# An antibody Fv against a LysR family regulator

The starting design was an antibody Fv seated mainly against helices of a LysR family transcriptional regulator from Pseudomonadota. All structures and outcomes here are predictions from a structural model, and none was measured.

Target: MENDPRLSLRLHFDSLTFGRGKADLLQAIAEEGSISAAGRRLGMSYRRAWALVEEMNRHFRAPLVESARGGAGGGGAGLTDLGRAVLGEYRALESLVRGAPQLAALRDMLARK

Starting design: VH: QVQLKESGPGLVAPSQSLSITCTVSGFSLTDYFVHWVRQPPGKGLEWLGVIAPDGGTYYNSALMSRLSINRDNSKSQVFLKLNSLQTDDTAIYYCARLPFYPSEKRSYWGQGTLVTVSA VL: DIQMTQSPASLSASVGETVTITCRASENVKNFLAWYQHKQGKSPQLLVYNANNLAEGVPSRFSGSGSGTQFSLKINSLQPEDFGSYYCQHDYGDTLTFGGGTKLEIK

Predicted structure:
């Protein structure tokens, strides 16, 4: 537990890099119901948050994030079914890596003290 | 085909509120950012704020206590409200769609509407 | 908020000359900097976006350069229609800030 490494998992596809930043943004959007609020929670500028969403929506076979329409002020956002699936697969991959016996082996090779 | 047009009151008294309507056509407010910019006489451009496609708003910090931006997506309208007017709020007010997405290579502006704050 | 310092404040030049306008940001804005032309009585017009990309319909005599905190707009072979005011503008972060402007007068 004290020796658990900070995991930085980035997947480099030809036209897209997908890592913790994008996954955290998707999760925050699902929890906040808004790209703007999710960006603020994560300390992202609106430019960065909206650019990341636009990049993901362009590079996957369907949008990951959709706007909510209607309501008194109009607006909001949430994940599509594909967006939830992408987030789920990425988090499952992180979990697989954290559970790998190679991680425990590497911890055993660290210097003592 | 993308167009924006401001409609404002022209003359407003100090201490009152300013309301300006930006009517847009050729795009959906749920797809693009709409900005407000003003230019006081003899001065430069001053950004006021923006409404994002999800309805979130961001404001110039110097004005945020007096400023609100709202919209009505069904009417394709964005509203600017500025409270507690002072004479130095006299300016030409613009609404604009500024480039954000990689495919955007131009800006779209309304013609501007002059608002004079005077007793 | 990120401050934009634009220089010079005013500039006179002859047709055919080359002029350069500079803009300095108080913080790193990467390449999120644009240049606008604003002629009296008209709406502002985009010239350059993302520091060095010409906007649609802008003559190739205009060029932008720089990144981070230092940016320039260059106008080669100045034409009579180029007089007016020029503004740099960042949209990095949660705010958007214009520079103070440069008034370009043609001799």

Numbering runs sequentially along each chain. Binder residues are marked heavy or light, and the rest belong to the target.

Heavy Phe33, Ala52, Pro53 and Phe100 gathered around target Trp50, while heavy Asp54 hydrogen-bonded to target Ser34, Ile35 and Ser36. Heavy Tyr58 lay against target Ser36, Arg40 and Tyr46, and heavy Tyr101 against target Glu54. Light Phe32 and Asp91 met target Arg47, the latter through a salt bridge, and light Asp94 bonded to the backbone of target Tyr46. Each round mutated the best design so far, called the parent sequence.

## The light chain at target Arg47

In round 1, modeling suggested that with light Asp91Asn and Gly93Ala the binder roughly retained its affinity. Light Asn91 gave up the salt bridge to target Arg47 but hydrogen-bonded to it through the main chain, and also bonded to target Tyr46. Light Ala93, like the glycine, only grazed the target. The new bonds may have offset the lost charge pair. The parent sequence stayed.

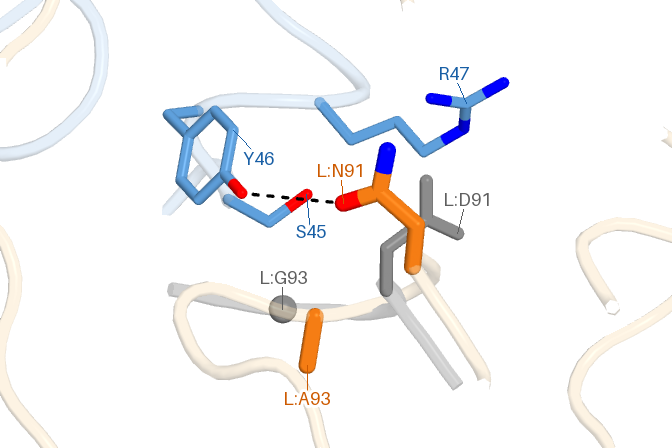
Light Asp91Asn and Gly93Ala near target Ser45, Tyr46 and Arg47, with old side chains gray, new ones orange and target residues blue. Throughout, dashed lines are the polar contacts of just the one model drawn; the discussion ignores those that don't recur across predictions.

## The heavy loops around target Ser36, Trp50 and Glu54

Round 2 paired heavy Asp54Thr with light Phe32Trp, and predicted affinity fell sharply. The variant could not be placed reliably, so its contacts were unknown. Threonine lacks the charge and reach with which heavy Asp54 engaged target Ser34 through Ser36, although the bulkier tryptophan beside target Arg47 could also have been responsible. Neither mutation was kept.

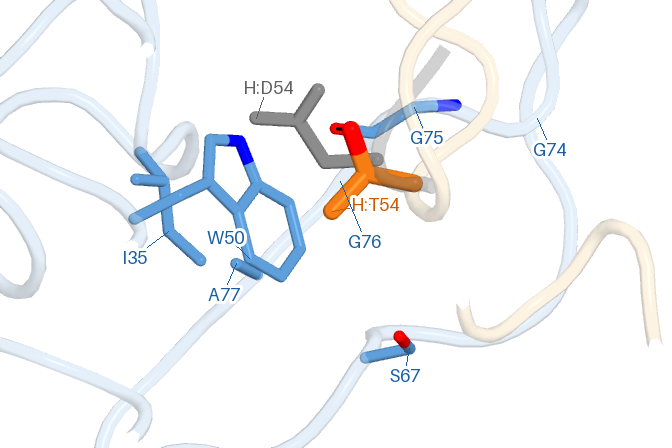
Heavy Asp54Thr with target Ile35, Trp50, Ser67 and Gly74 through Ala77.

Heavy Val50Phe and Tyr101Asn, in round 3, were thought to leave the binder far less able to bind. No dependable pose emerged. A phenyl ring may have been too large where valine had just brushed target Tyr46, and asparagine removed the ring lying against target Glu54. Both were dropped.

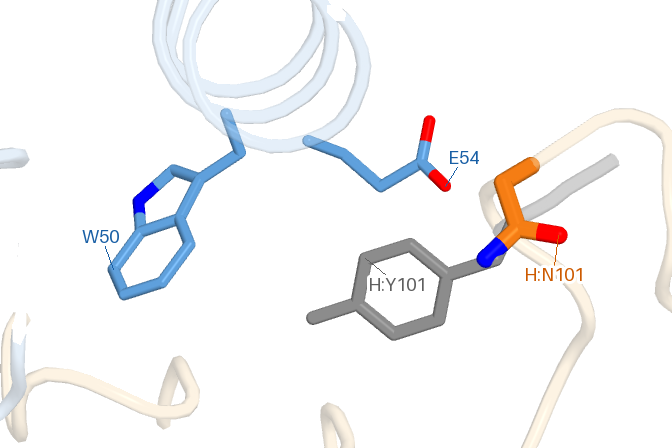
Heavy Tyr101Asn, overlaid on the earlier pose, near target Trp50 and Glu54.

Round 4 combined heavy Asp31Glu, Asp54Glu and Gly56Pro with light Asp94Tyr, a variant expected to bind much more weakly than the parent sequence. Its position was unresolved. Heavy Asp31 had made no lasting contact, but the other mutations altered both hydrogen-bonding aspartates and put a rigid proline near target Ser36. Any of these could have mattered, and the set was discarded.

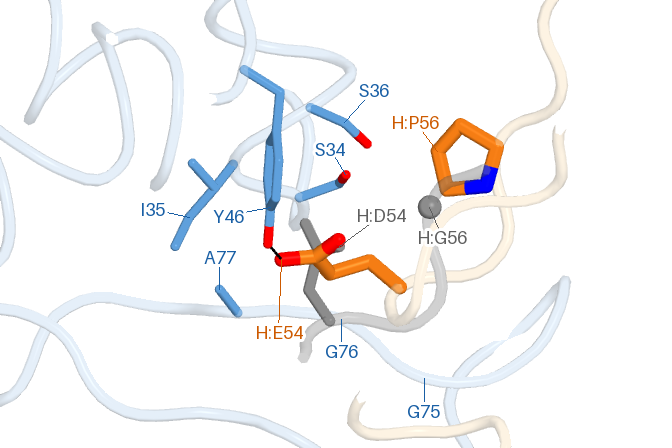
Heavy Asp54Glu and Gly56Pro near target Ser34 through Ser36, Tyr46 and Gly75 through Ala77.

For round 5, heavy Phe33Asp with Asp54Glu was classed as strongly affinity-reducing in the model, again without a trustworthy pose. Glutamate kept the charge of heavy Asp54 but perhaps overshot its partners. Heavy Asp33 put a carboxylate where a ring had met target Tyr46 and Trp50, and burying a charge is usually costly. The parent sequence was unchanged.

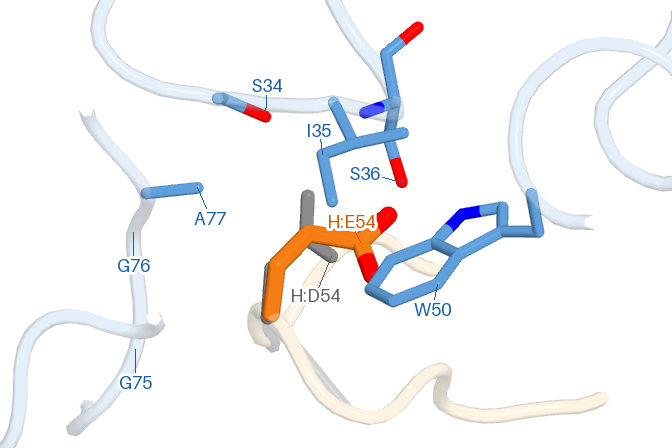
Heavy Asp54Glu, overlaid on the earlier pose, near target Ser34 through Ser36, Trp50 and Gly75 through Ala77.

With heavy Ser28Asn and Tyr101Phe in round 6, modeling suggested that the binder gained affinity. Heavy position 28 made no sustained contact before or after. Heavy Phe101 only skimmed target Trp50 and Glu54, whereas the tyrosine had rested on Glu54. The hydroxyl seemed dispensable, but the contacts did not explain the gain. Both mutations entered the parent sequence.

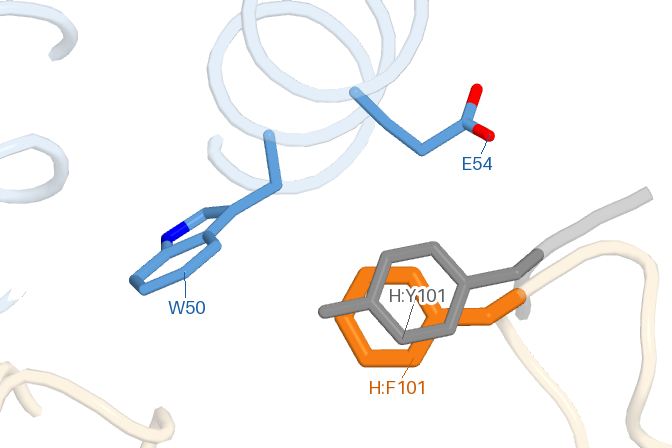
Heavy Tyr101Phe beside target Trp50 and Glu54.

Round 7 introduced heavy Pro53Tyr and Asp54Arg; predicted affinity dropped steeply, and no convincing complex formed. Arginine cannot accept the hydrogen bonds that aspartate took from the backbone of target Ile35 and Ser36. Tyrosine also added bulk where proline had fitted against target Trp50. Neither went forward.

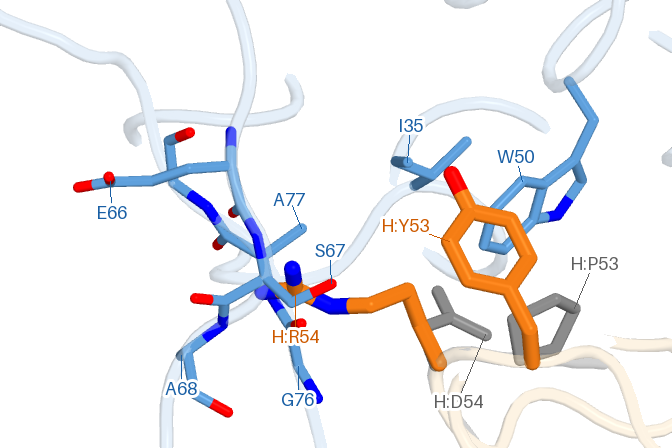
Heavy Asp54Arg and Pro53Tyr, overlaid on the earlier pose, near target Ile35, Trp50, Glu66 through Ala68 and Gly76 through Gly78.

## Both chains along the target Tyr46 to Trp50 helix

The round 8 variant, heavy Pro53Ala with light Asp91Gly, was thought to be less able to bind. Heavy Ala53 still touched target Trp50. Light Gly91 kept a main-chain bond to target Arg47 but lost both salt bridge and packing, and heavy Phe100 slipped off target Ala51. Unlike the asparagine of round 1, glycine offered no side-chain bond in exchange, which may explain the difference. The pair was set aside.

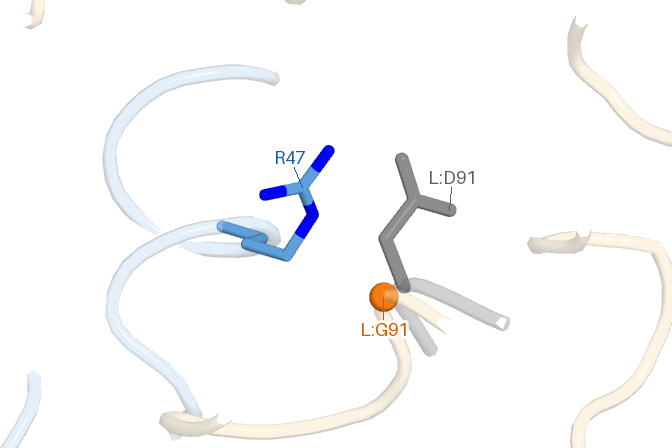
Light Asp91Gly beside target Arg47.

Round 9 carried heavy Asp54His and light Asp91Thr, Gly93Phe and Asp94Tyr, and much weaker binding was expected. The model found no secure placement. Three aspartates that had bonded to target Ser36, Arg47 and Tyr46 were removed at once, and a ring replaced a glycine near the target, so no single cause could be assigned. None was retained.

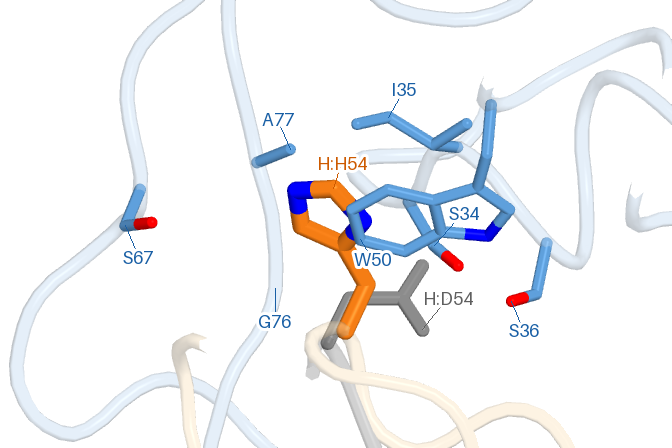
Heavy Asp54His, overlaid on the earlier pose, near target Ser34 through Ser36, Trp50, Ser67, Gly76 and Ala77.

In round 10, heavy Ala52Leu and Arg106Ile with light Phe32Tyr and Thr95Ser were computed to be affinity-enhancing. Heavy Leu52 reached target Tyr46 as well as Trp50, plausibly filling nonpolar space that alanine had left open. Light Tyr32 met target Arg47, with which the phenylalanine had by then lost steady contact. Light Ser95 brushed target Tyr46, and heavy position 106 remained out of contact. No mutation could take sole credit, and all four joined the parent sequence.

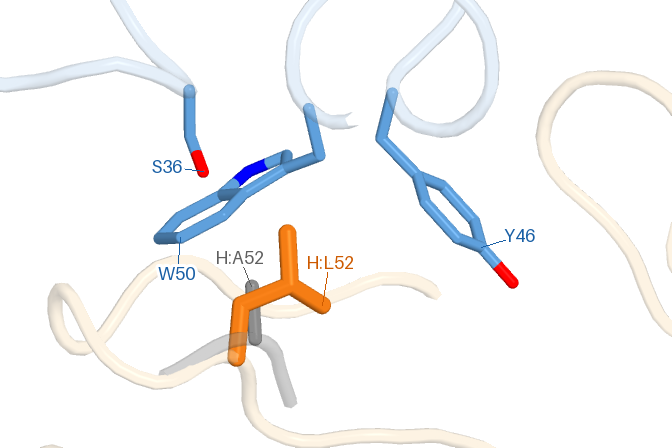
Heavy Ala52Leu among target Ser36, Tyr46 and Trp50.

## The target Arg40 edge and heavy CDR3

Upon heavy His35Leu, Thr57Glu and Tyr58Met with light Ser95Glu in round 11, modeling suggested a large loss of affinity and gave no reliable pose. Heavy Thr57 and Tyr58 had both hydrogen-bonded to target Arg40, and methionine lacks tyrosine's hydroxyl and flat ring. The other two positions bordered target Tyr46, where a new charge may have been unwelcome. The parent sequence stood.

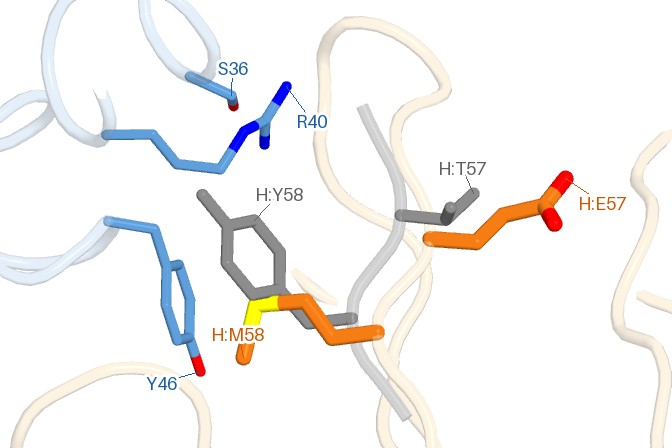
Heavy Tyr58Met and Thr57Glu near target Ser36, Arg40 and Tyr46.

Round 12 tested heavy Pro99Val and Ser107Asp, and predicted affinity rose. Neither position held a contact before or after, but heavy Glu104 gained a salt bridge to target Arg47 and heavy Tyr58 gained contact with target Ser36. Some contacts lapsed, including light Tyr32 with target Arg47 and the bond from heavy Asp54 to target Ser34. The mutations probably acted indirectly by reshaping heavy CDR3. Both were carried forward.

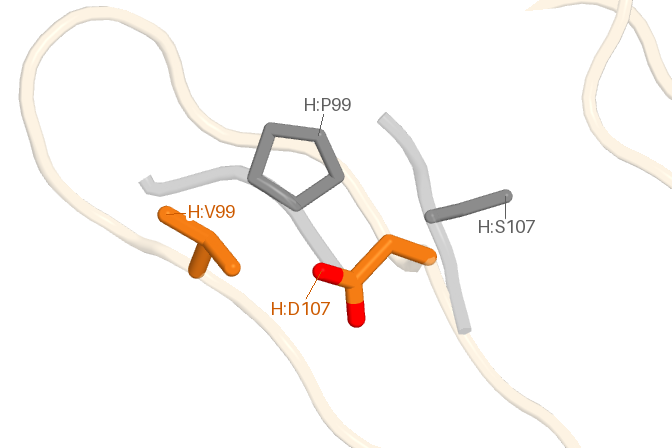
Heavy Pro99Val and Ser107Asp, with no target residue close enough to draw.

## The aromatic center and its polar rim

Heavy Phe33Val and light Gly93Ser, in round 13, were thought to leave the binder much less able to bind. Valine no longer held target Tyr46 or Trp50. Target Arg47 lost its bonds to the main chain at light positions 92, 93 and 95, along with the heavy Glu104 salt bridge. Both the aromatic packing and the arginine's surroundings seemed to have loosened, and the pair was rejected.

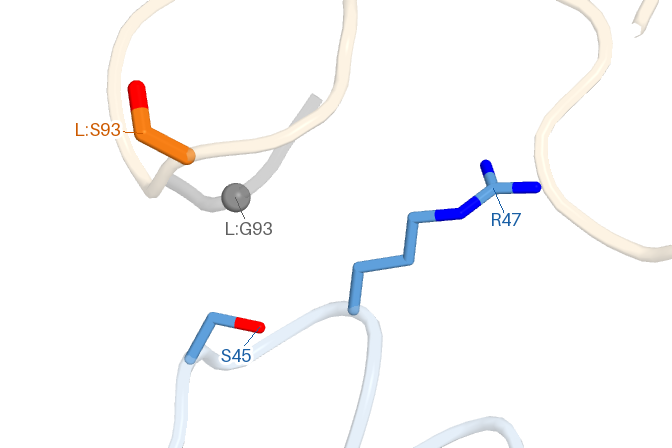
Light Gly93Ser near target Ser45 and Arg47.

Round 14 brought heavy Pro53Arg, Gly56Tyr, Thr57Leu and Tyr58Phe, with far weaker binding expected. Heavy Arg53 formed a salt bridge with target Glu54, and heavy Tyr56 lay along target Ser36, Ala37 and Arg40, bonding to the last. However, heavy positions 57 and 58 lost their bonds to target Arg40, and heavy Leu52 left target Trp50. The new contacts apparently did not compensate, and none of the mutations was kept.

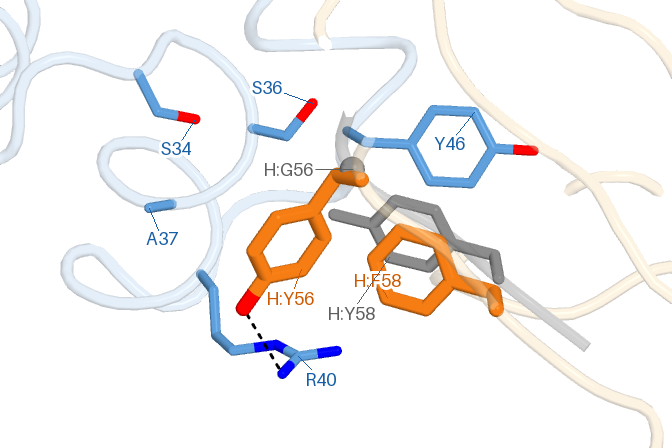
Heavy Tyr58Phe and Gly56Tyr near target Ser34, Ser36, Ala37, Arg40 and Tyr46.

In round 15, heavy Thr30Pro, Asp54Val, Phe100Gln and Glu104Gln were classed as strongly affinity-reducing by prediction. The binder had no well-defined position. Heavy Thr30 had been peripheral, but the other mutations removed the carboxylate at target Ser36, the ring against target Trp50 and a charge paired with target Arg47. The parent sequence remained.

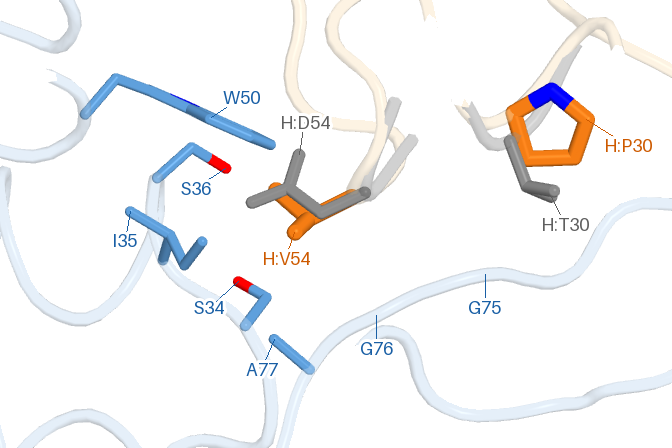
Heavy Asp54Val and Thr30Pro, overlaid on the earlier pose, near target Ser34 through Ser36, Trp50 and Gly75 through Ala77.

With heavy Phe101Lys and light Gly93Gln in round 16, modeling suggested that the binder lost affinity. Despite its opposite charge, lysine made no lasting contact with target Glu54, where the ring had rested. Light Gln93 lost the glycine's main-chain bond to target Arg47, and heavy Thr57 and Tyr58 loosened around target Arg40, suggesting a small shift in seating. Both mutations were dropped.

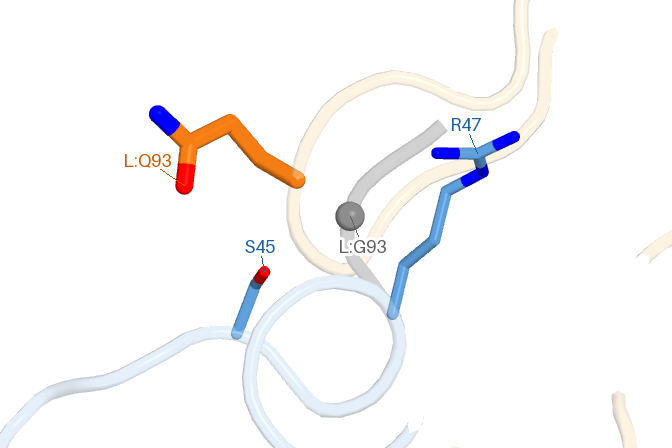
Light Gly93Gln near target Ser45 and Arg47.

Round 17 made heavy Leu52Met and Phe100Ile, and predicted affinity was far lower. Methionine kept target Tyr46 but traded Trp50 for Ser36. Isoleucine left target Arg47 and Trp50, and light Tyr92 and Gly93 lost their bonds to that arginine. Both replacements were hydrophobic, so shape probably mattered as well. The parent sequence was retained.

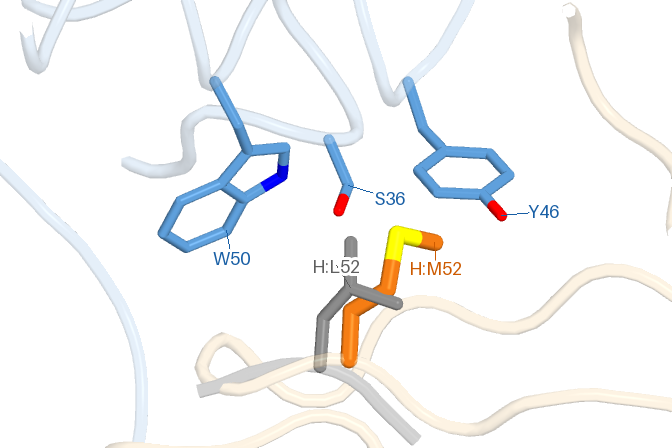
Heavy Leu52Met among target Ser36, Tyr46 and Trp50.

Heavy Gly56Ser, Tyr58Phe and Phe100Asn with light Tyr92Trp, in round 18, were thought to leave the binder far less able to bind. Heavy Asn100 bonded to the backbone of target Arg47 but gave up the ring's packing there and on target Trp50. Heavy Phe58 again kept only target Tyr46, light Trp92 lost the bond to target Arg47, and heavy Ser56 added little. The losses seemed to outweigh the new bond, and the set was discarded.

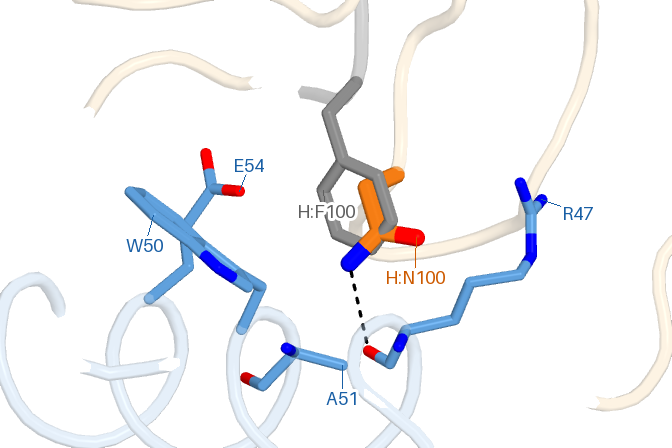
Heavy Phe100Asn near target Arg47, Trp50, Ala51 and Glu54.

## The interface as a whole

The best design came from round 12 and was predicted to bind far better than the start, with moderate confidence in its interface. It carried heavy Ser28Asn, Ala52Leu, Pro99Val, Tyr101Phe, Arg106Ile and Ser107Asp, plus light Phe32Tyr and Thr95Ser.

Final design: VH: QVQLKESGPGLVAPSQSLSITCTVSGFNLTDYFVHWVRQPPGKGLEWLGVILPDGGTYYNSALMSRLSINRDNSKSQVFLKLNSLQTDDTAIYYCARLVFFPSEKIDYWGQGTLVTVSA VL: DIQMTQSPASLSASVGETVTITCRASENVKNYLAWYQHKQGKSPQLLVYNANNLAEGVPSRFSGSGSGTQFSLKINSLQPEDFGSYYCQHDYGDSLTFGGGTKLEIK

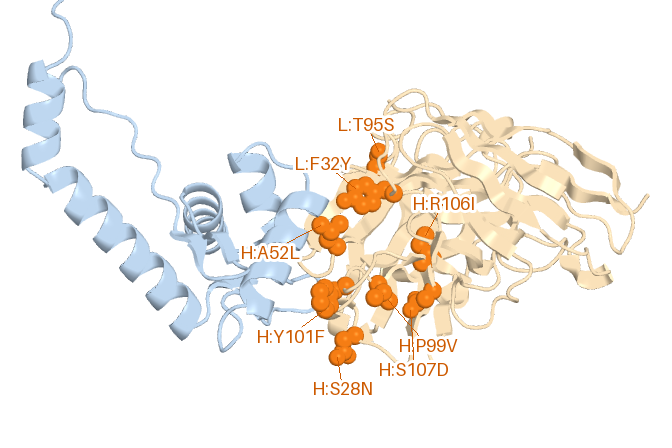
The final complex, with the target pale blue, the binder pale orange and side chains that differ from the start as orange spheres.

Because mutations always came in groups, the preferences at individual positions were inferred. The predictions favored close nonpolar packing on target Tyr46 and Trp50, supplied by rings at heavy 33 and 100, leucine at heavy 52 and proline at heavy 53. They also favored aspartate at heavy 54 against target Ile35 and Ser36, tyrosine at heavy 58 with its hydroxyl available to target Arg40, and phenylalanine at heavy 101 beside target Glu54.

Target Arg47 was best served by an acid at heavy 104 and main-chain bonds from light 92, 93 and 95, with light Asp94 holding neighboring target Tyr46. Aspartate or asparagine appeared acceptable at light 91, as did glycine or alanine at light 93, though those alternatives were tested only on the starting design. The predictions argued against replacing heavy Asp54, even with glutamate, against giving up the rings at heavy 33, 58 or 100, and against adding contacts at the rim at the expense of those in the center.